Engineer: The target is a hemerythrin-like domain-containing protein from Candidatus Moranbacteria, and the site lies on the surface of its helices.

Target sequence: MNREIIIELKDEHRRIITLLNEVDMNGSQEKVKELILALQGIVVQHLHKEDTLIYPELLHSKNESIIMLGNGFLHSMTEYSVIFVDVTRRILESTNQFDSLLKEDYKKIKDKIKDRIFIEEKALFPVYEGLGEKQL

Starting nanobody: QVKLEESGGGLVQAGGSLRLSCAASGRTFSNLFIGWFRQTPGKERELVAAIALGFDFTHYADSVKGRFTISRDNAKSTVYLQMNSLKPEDTAVYYCAALDFAANWAYWGPGTQVTVSS

Structure prediction before any mutation:
Amino acid sequence: MNREIIIELKDEHRRIITLLNEVDMNGSQEKVKELILALQGIVVQHLHKEDTLIYPELLHSKNESIIMLGNGFLHSMTEYSVIFVDVTRRILESTNQFDSLLKEDYKKIKDKIKDRIFIEEKALFPVYEGLGEKQL
Amino acid sequence: QVKLEESGGGLVQAGGSLRLSCAASGRTFSNLFIGWFRQTPGKERELVAAIALGFDFTHYADSVKGRFTISRDNAKSTVYLQMNSLKPEDTAVYYCAALDFAANWAYWGPGTQVTVSS
Repeated sequence: MNREIIIELKDEHRRIITLLNEVDMNGSQEKVKELILALQGIVVQHLHKEDTLIYPELLHSKNESIIMLGNGFLHSMTEYSVIFVDVTRRILESTNQFDSLLKEDYKKIKDKIKDRIFIEEKALFPVYEGLGEKQL
Repeated sequence: QVKLEESGGGLVQAGGSLRLSCAASGRTFSNLFIGWFRQTPGKERELVAAIALGFDFTHYADSVKGRFTISRDNAKSTVYLQMNSLKPEDTAVYYCAALDFAANWAYWGPGTQVTVSS
């Protein structure tokens, strides 16, 4: 029974959303880079917790539909992770003002992360919590 | 809360192709996947293919991988199953179904017959 891990993951989601919204790509580059470093730290640890504590339980379920759901979430997480790493690296390595392409790419990954968080809280986490009650 | 209706079944010779359609209406945001199942008389339904509604992911049974392709058209609220290189063992009633957020296949279409002659 790991309700405590779901509480932690949801708290991290709120912190991630707060950091994402605080980034102003038209503002101070120093402030943006500071926020992006904080965001990278929390996202890396968040994904590690999901990868080690959440997904194994879904993928080893006896329920074929839960396995399929786990594989789907894990597959799409890899796609978003690659984009996140690329965009944050380009921000941190910038020596000039952020160009319009980088600003657009940031908005896209911010929106994708928010959509991902919504589906995790709506579906992934409740399914995980249900495994502790039904899988004996 | 979601209503599903299949179309496009019929009779086809072995090696041929068919395209099934699953029209979805109602509250699709409450569902994670749309899937295609098939059933032969006296056997349980088996999952053939599924497509996620909220992210880019598809799933196929081993028996159809490489021959069948699932896709969706969000503007038409329709999921398609393109079936190529059909074999007599693909003969079945094909059902469209929706997986809810509790990981239950809770909503089903009425089914469409696919018959593959040798």

Numbering runs sequentially along each chain, without an antibody scheme. What kind of evidence do we have?

Analyst: The structures and binding outcomes are all predictions, with no measurements behind them. Each design is compared with the baseline, the best one so far.

Engineer: The binder's Phe55, in CDR2, rests against the target's Gly72, Phe73 and Ser76. Is binding impaired by mutating phenylalanine 55 to proline?

Analyst: Yes, it is predicted to be impaired, and no reliable bound arrangement emerges. Proline removes the aromatic surface and constrains the backbone, and either could be responsible.

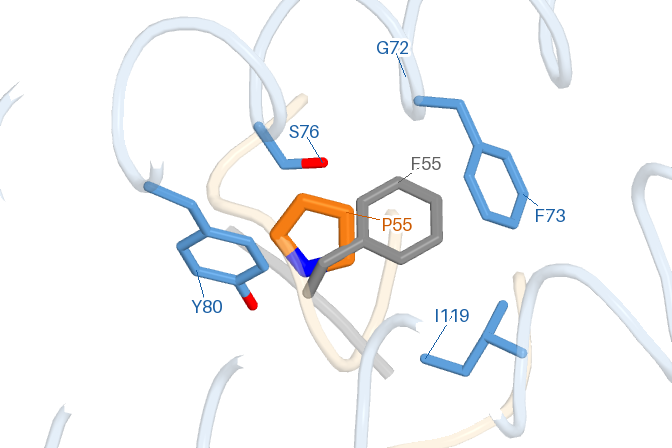
Phenylalanine 55 to proline, with the old side chain gray, the new one orange, and target Gly72, Phe73, Ser76, Tyr80 and Ile119 blue. Here and below, any dashes link polar atoms that lie close in one sampled model; a bond that most other predictions lack is treated as absent in the text.

Engineer: Ala50 in CDR2 touches target Met68. Does alanine 50 to valine impair binding?

Analyst: Yes, modelled binding suffers. The nanobody has no convincing placement, perhaps because a branched side chain is too bulky beside Met68.

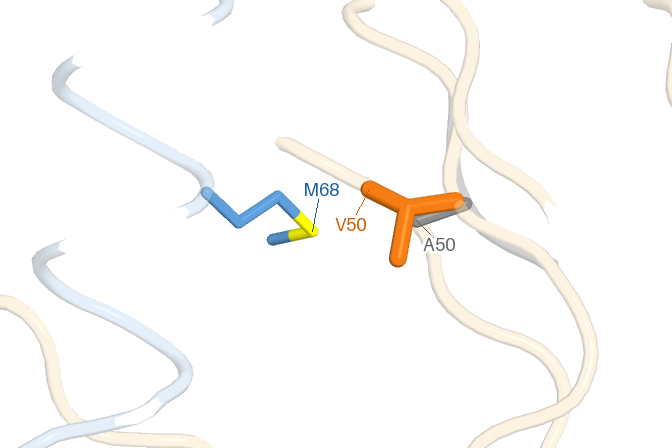
Alanine 50 to valine, laid onto the baseline pose beside target Met68.

Engineer: Leu32 in CDR1 meets target Leu69 and Ala123. Does the leucine 32 to phenylalanine design lose affinity?

Analyst: Yes, predicted affinity drops, and the binding geometry becomes uncertain. The ring is still hydrophobic, so its size or shape is the likelier problem.

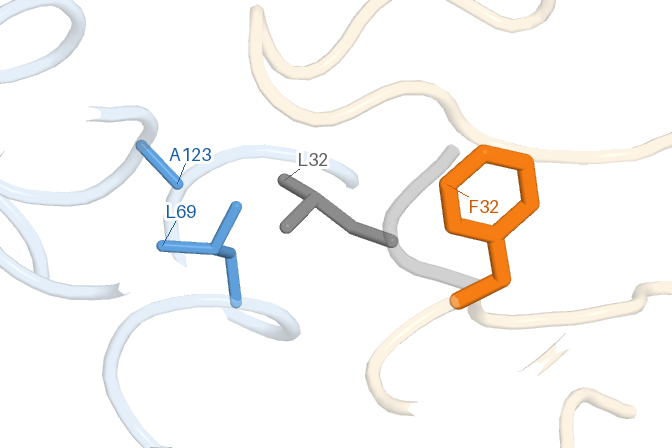
Leucine 32 to phenylalanine, with target Leu69 and Ala123.

Engineer: Its neighbour Phe33 lies against target Met68. Is binding impaired by phenylalanine 33 to glutamine?

Analyst: Yes, according to the prediction, which yields no dependable complex. A polar amide is probably a poor substitute for a ring against methionine.

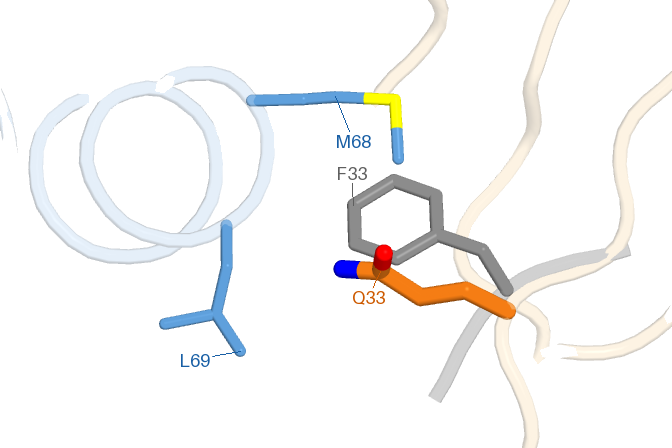
Phenylalanine 33 to glutamine, overlaid on the baseline pose with target Met68 and Leu69.

Engineer: Asn31, also in CDR1, has no lasting contact with the target. Does asparagine 31 to leucine impair binding?

Analyst: No, it improves predicted binding and joins the baseline. Leu31 makes no consistent contact either, and binder Leu32 comes away from target Leu69, so the contacts don't explain the gain.

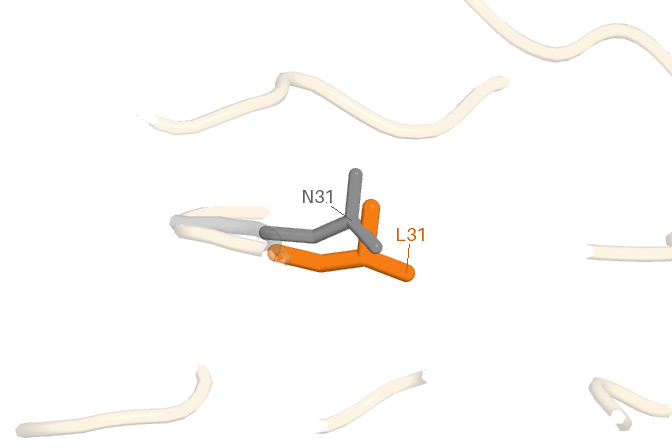
Asparagine 31 to leucine, with no target residue near enough to draw.

Engineer: Gly54 in CDR2 likewise has no regular partner on the target. Does the glycine 54 to glutamine design lose affinity?

Analyst: No, it gains a great deal of predicted affinity, and the mutation is kept. Gln54 reaches target Ile119, and binder Leu32 returns to target Leu69. Glutamine's methylene groups may supply packing that glycine cannot.

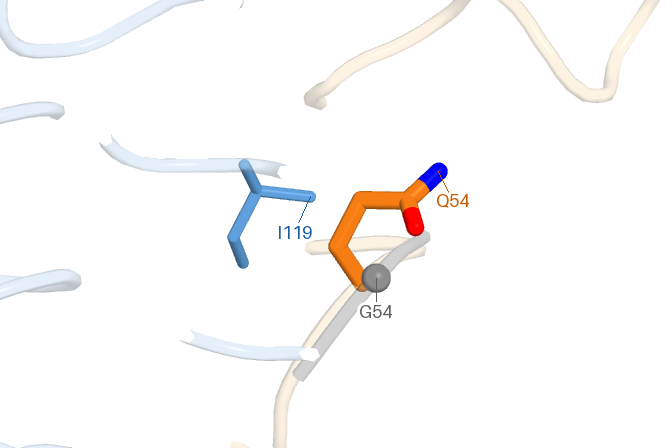
Glycine 54 to glutamine, with target Ile119.

Engineer: Phe57 in CDR2 covers target Asn71, Gly72 and His75. Is binding impaired by phenylalanine 57 to isoleucine?

Analyst: Yes, severely in the prediction, with no trustworthy pose. Gly72 has no side chain, so a flat ring can plausibly lie closer to this helix than branched isoleucine can.

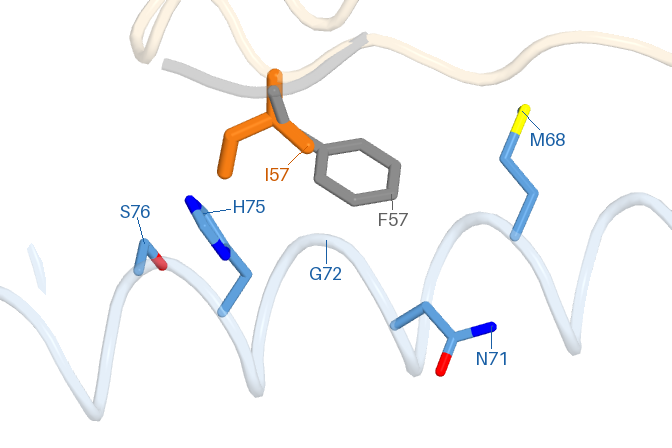
Phenylalanine 57 to isoleucine, placed on the baseline pose near target Asn71, Gly72 and His75.

Engineer: Leu99 in CDR3 only grazes target Ser65 and Met68. Does leucine 99 to isoleucine impair binding?

Analyst: Yes, computed binding is much weaker. Ile99 brushes target Met68 and Leu69. Binder Leu47 and His59 pick up target Glu64, but Leu32 loses target Leu69 and Phe101 loses target Ala123. Branching next to the backbone may shift how the nanobody sits.

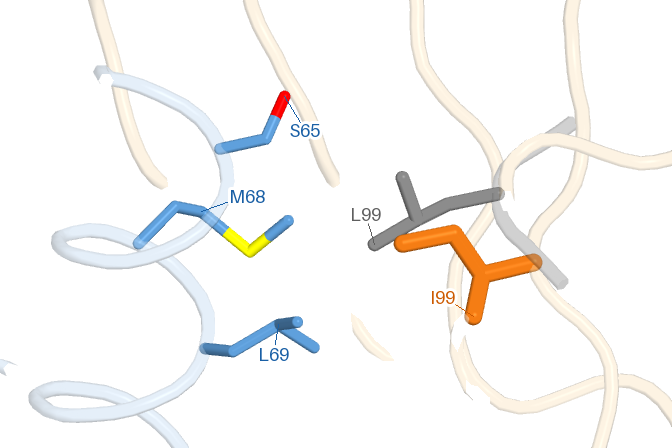
Leucine 99 to isoleucine, with target Ser65, Met68 and Leu69.

Engineer: Phe101 in CDR3 leans on target Lys122 and Ala123. Does the phenylalanine 101 to glycine design lose affinity?

Analyst: Yes, a large loss is predicted. Glycine only skims those residues and target Val127. Removing the ring probably gives up buried surface and loosens the loop.

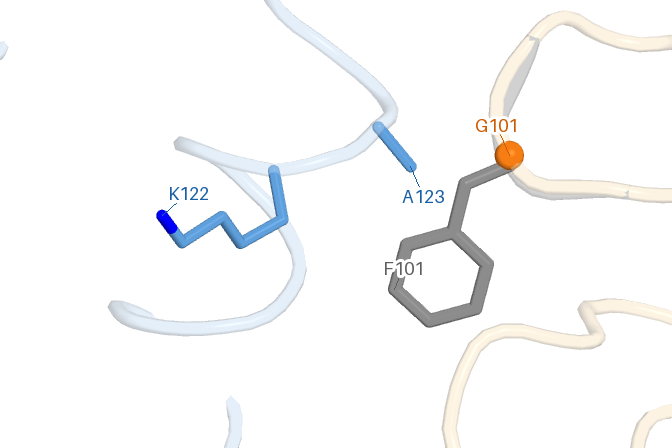
Phenylalanine 101 to glycine, with target Lys122 and Ala123.

Engineer: Back to binder Leu99 and its light contact with target Ser65 and Met68. Is binding impaired by leucine 99 to phenylalanine?

Analyst: Yes, it is expected to be badly impaired. Phe99 settles on target Leu69, which binder Leu32 loses, while Phe101 trades target Lys122 and Ala123 for Ile119. The larger ring seems to win its contact by disturbing its neighbours.

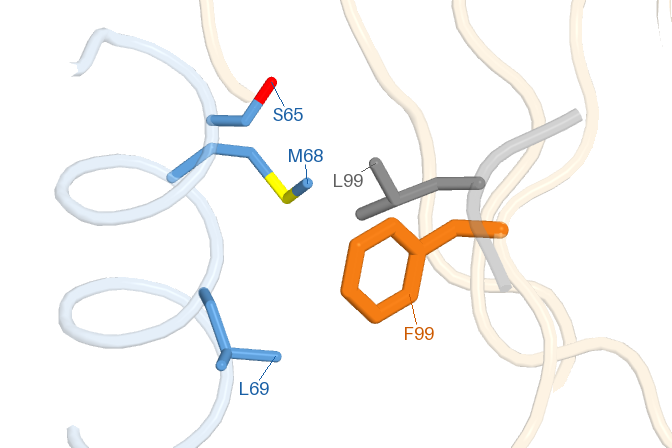
Leucine 99 to phenylalanine, with target Ser65, Met68 and Leu69.

Engineer: The baseline still has Phe101 against target Lys122 and Ala123. Does phenylalanine 101 to tryptophan impair binding?

Analyst: Yes, predicted binding is impaired. Trp101 lies on target Phe118 and Ile119 instead. Binder Leu32 loses target Leu69 and Ala123, and binder Phe55 loses target Phe73. Together with the glycine result, this suggests that a ring helps here but a bigger one disrupts nearby packing.

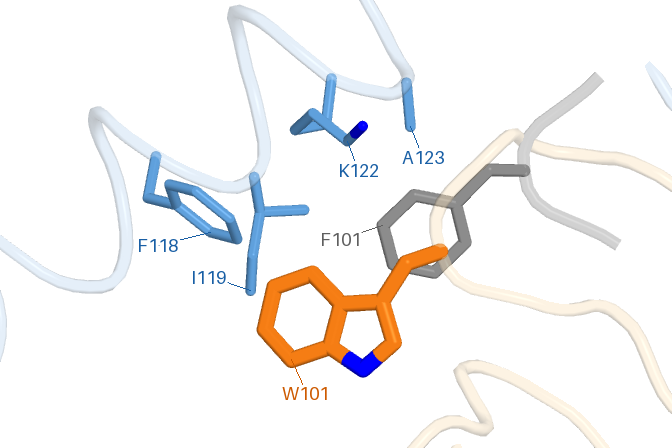
Phenylalanine 101 to tryptophan, with target Phe118, Ile119, Lys122 and Ala123.

Engineer: Ala52 in CDR2 makes no sustained target contact. Does the alanine 52 to serine design lose affinity?

Analyst: No, it gains predicted affinity and becomes the baseline. Ser52 has no stable contact itself, but framework Leu47 now meets target Glu64 and Met68, and binder Asp56 forms a backbone hydrogen bond with target His75. Meanwhile, binder Leu32 leaves target Leu69 and Ala123, and Ala50 leaves target Met68. The benefit looks indirect, possibly arising from the hydroxyl's effect on loop shape.

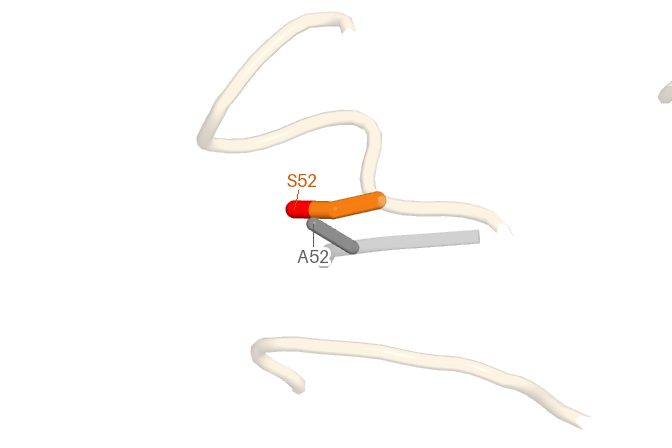
Alanine 52 to serine, with no target residue close enough to show.

Engineer: In this baseline, binder Leu99 lightly touches target Met68 and Leu69. Is binding impaired by leucine 99 to valine?

Analyst: Yes, modelled binding falls sharply, and no clear docking position remains. Smaller, larger and differently branched replacements all fare badly, so leucine's shape may support CDR3 despite its scant contact with the target.

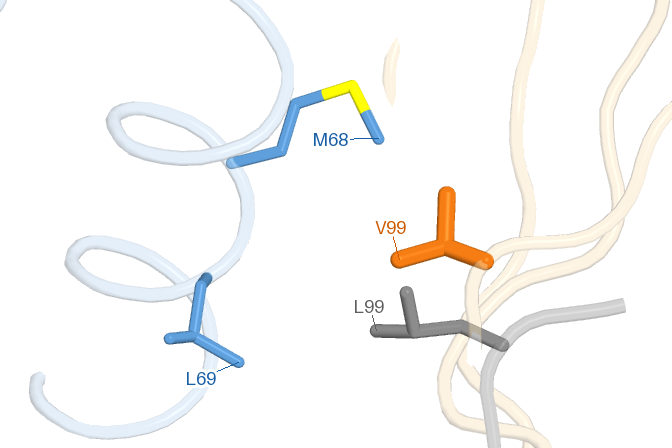
Leucine 99 to valine, with target Met68 and Leu69.

Engineer: Binder Phe57 still spans target Asn71, Gly72 and His75. Does phenylalanine 57 to glutamate impair binding?

Analyst: Yes, predicted binding is greatly impaired. Glu57 keeps Gly72 and His75, even hydrogen bonding to the histidine, but loses Asn71. Binder Phe101, which touches target Phe118 in this baseline, loses that contact, though others form. Since isoleucine also does poorly, the aromatic face is probably what matters.

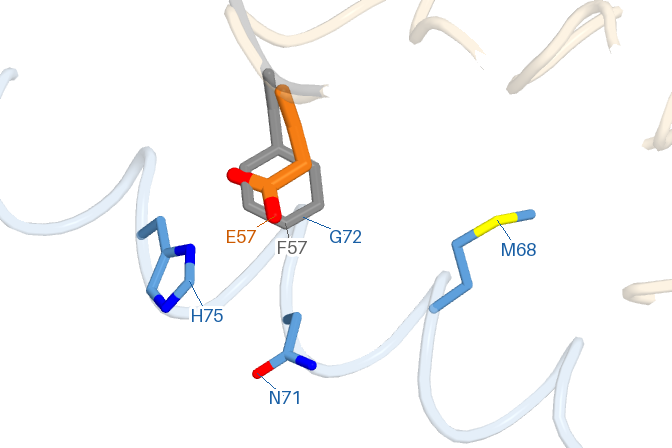
Phenylalanine 57 to glutamate, with target Met68, Asn71, Gly72 and His75.

Engineer: Binder Phe55 sits over target Gly72, Phe73 and Ser76. Does the phenylalanine 55 to glutamine design lose affinity?

Analyst: Yes, computed affinity drops steeply. Gln55 touches and hydrogen bonds to Ser76 but gives up Gly72 and Phe73. Among other shifts, binder Leu47 parts from target Glu64 and Met68. The polar bond apparently cannot replace the ring's packing, which proline also lacks.

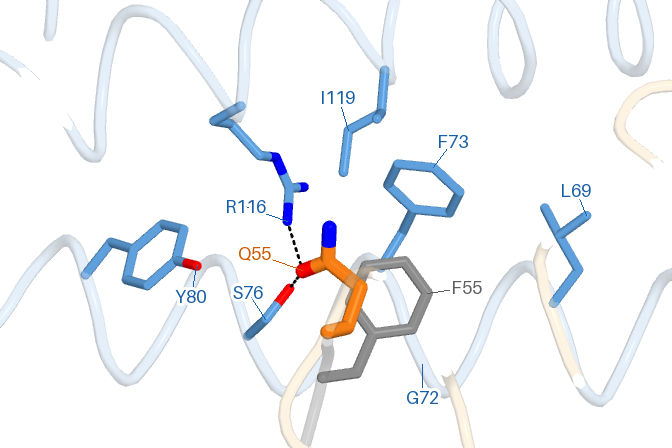
Phenylalanine 55 to glutamine, with target residues including Gly72, Phe73 and Ser76.

Engineer: Binder Phe33 remains against target Met68. Is binding impaired by phenylalanine 33 to methionine?

Analyst: Yes, the predicted impairment is large, and the complex cannot be placed reliably. Neither glutamine nor hydrophobic methionine substitutes well, which points to a need for the rigid ring.

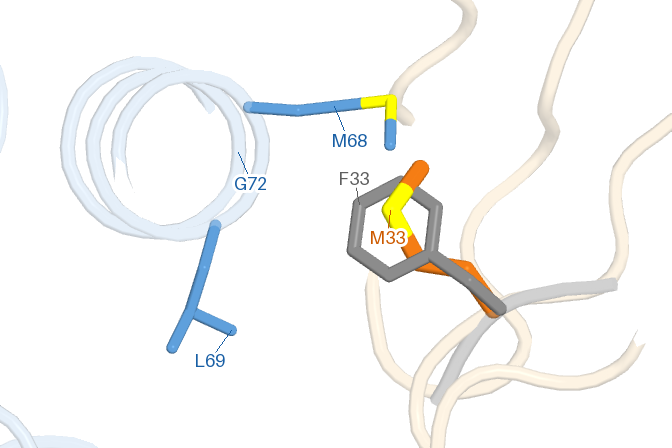
Phenylalanine 33 to methionine, with target Met68, Leu69 and Gly72.

Engineer: Which design comes out best overall?

Analyst: The one combining asparagine 31 to leucine, glycine 54 to glutamine and alanine 52 to serine. It is predicted to bind far better than the starting nanobody, with a confidently modelled interface.

Its sequence: QVKLEESGGGLVQAGGSLRLSCAASGRTFSLLFIGWFRQTPGKERELVAAISLQFDFTHYADSVKGRFTISRDNAKSTVYLQMNSLKPEDTAVYYCAALDFAANWAYWGPGTQVTVSS

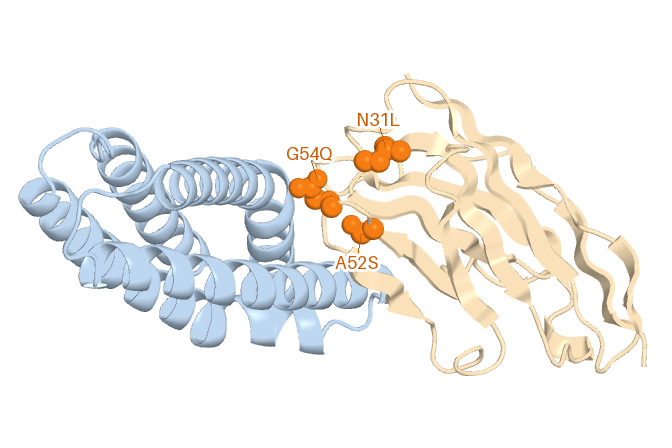
The whole final complex, with the target pale blue, the binder pale orange, and the side chains of Leu31, Ser52 and Gln54 as orange spheres.

Engineer: What does this target want from a binder?

Analyst: The predictions favor aromatic rings laid against its helices. Binder Phe55 and Phe57 cover the stretch around target Gly72, Phe33 meets target Met68, and Phe101 ends up on target Phe118 and Ile119. Binder Leu32 also finishes against Ile119. The binder's Leu47, His59 and Trp105 gather around Met68, with hydrogen bonds from His59 to target Glu64 and from Trp105 to target Ser65, although no mutation tests those three positions.

The predicted gains come from binder positions that start without firm contacts: leucine at 31, serine at 52 and glutamine at 54. Their effects may be largely indirect, since even Gln54's contact with Ile119 is not evident in the final interface.

The predictions also favor keeping leucine at 99, avoiding extra bulk at 32, 50 and 101, and leaving the four interface phenylalanines in place, even where a polar replacement offers a new hydrogen bond.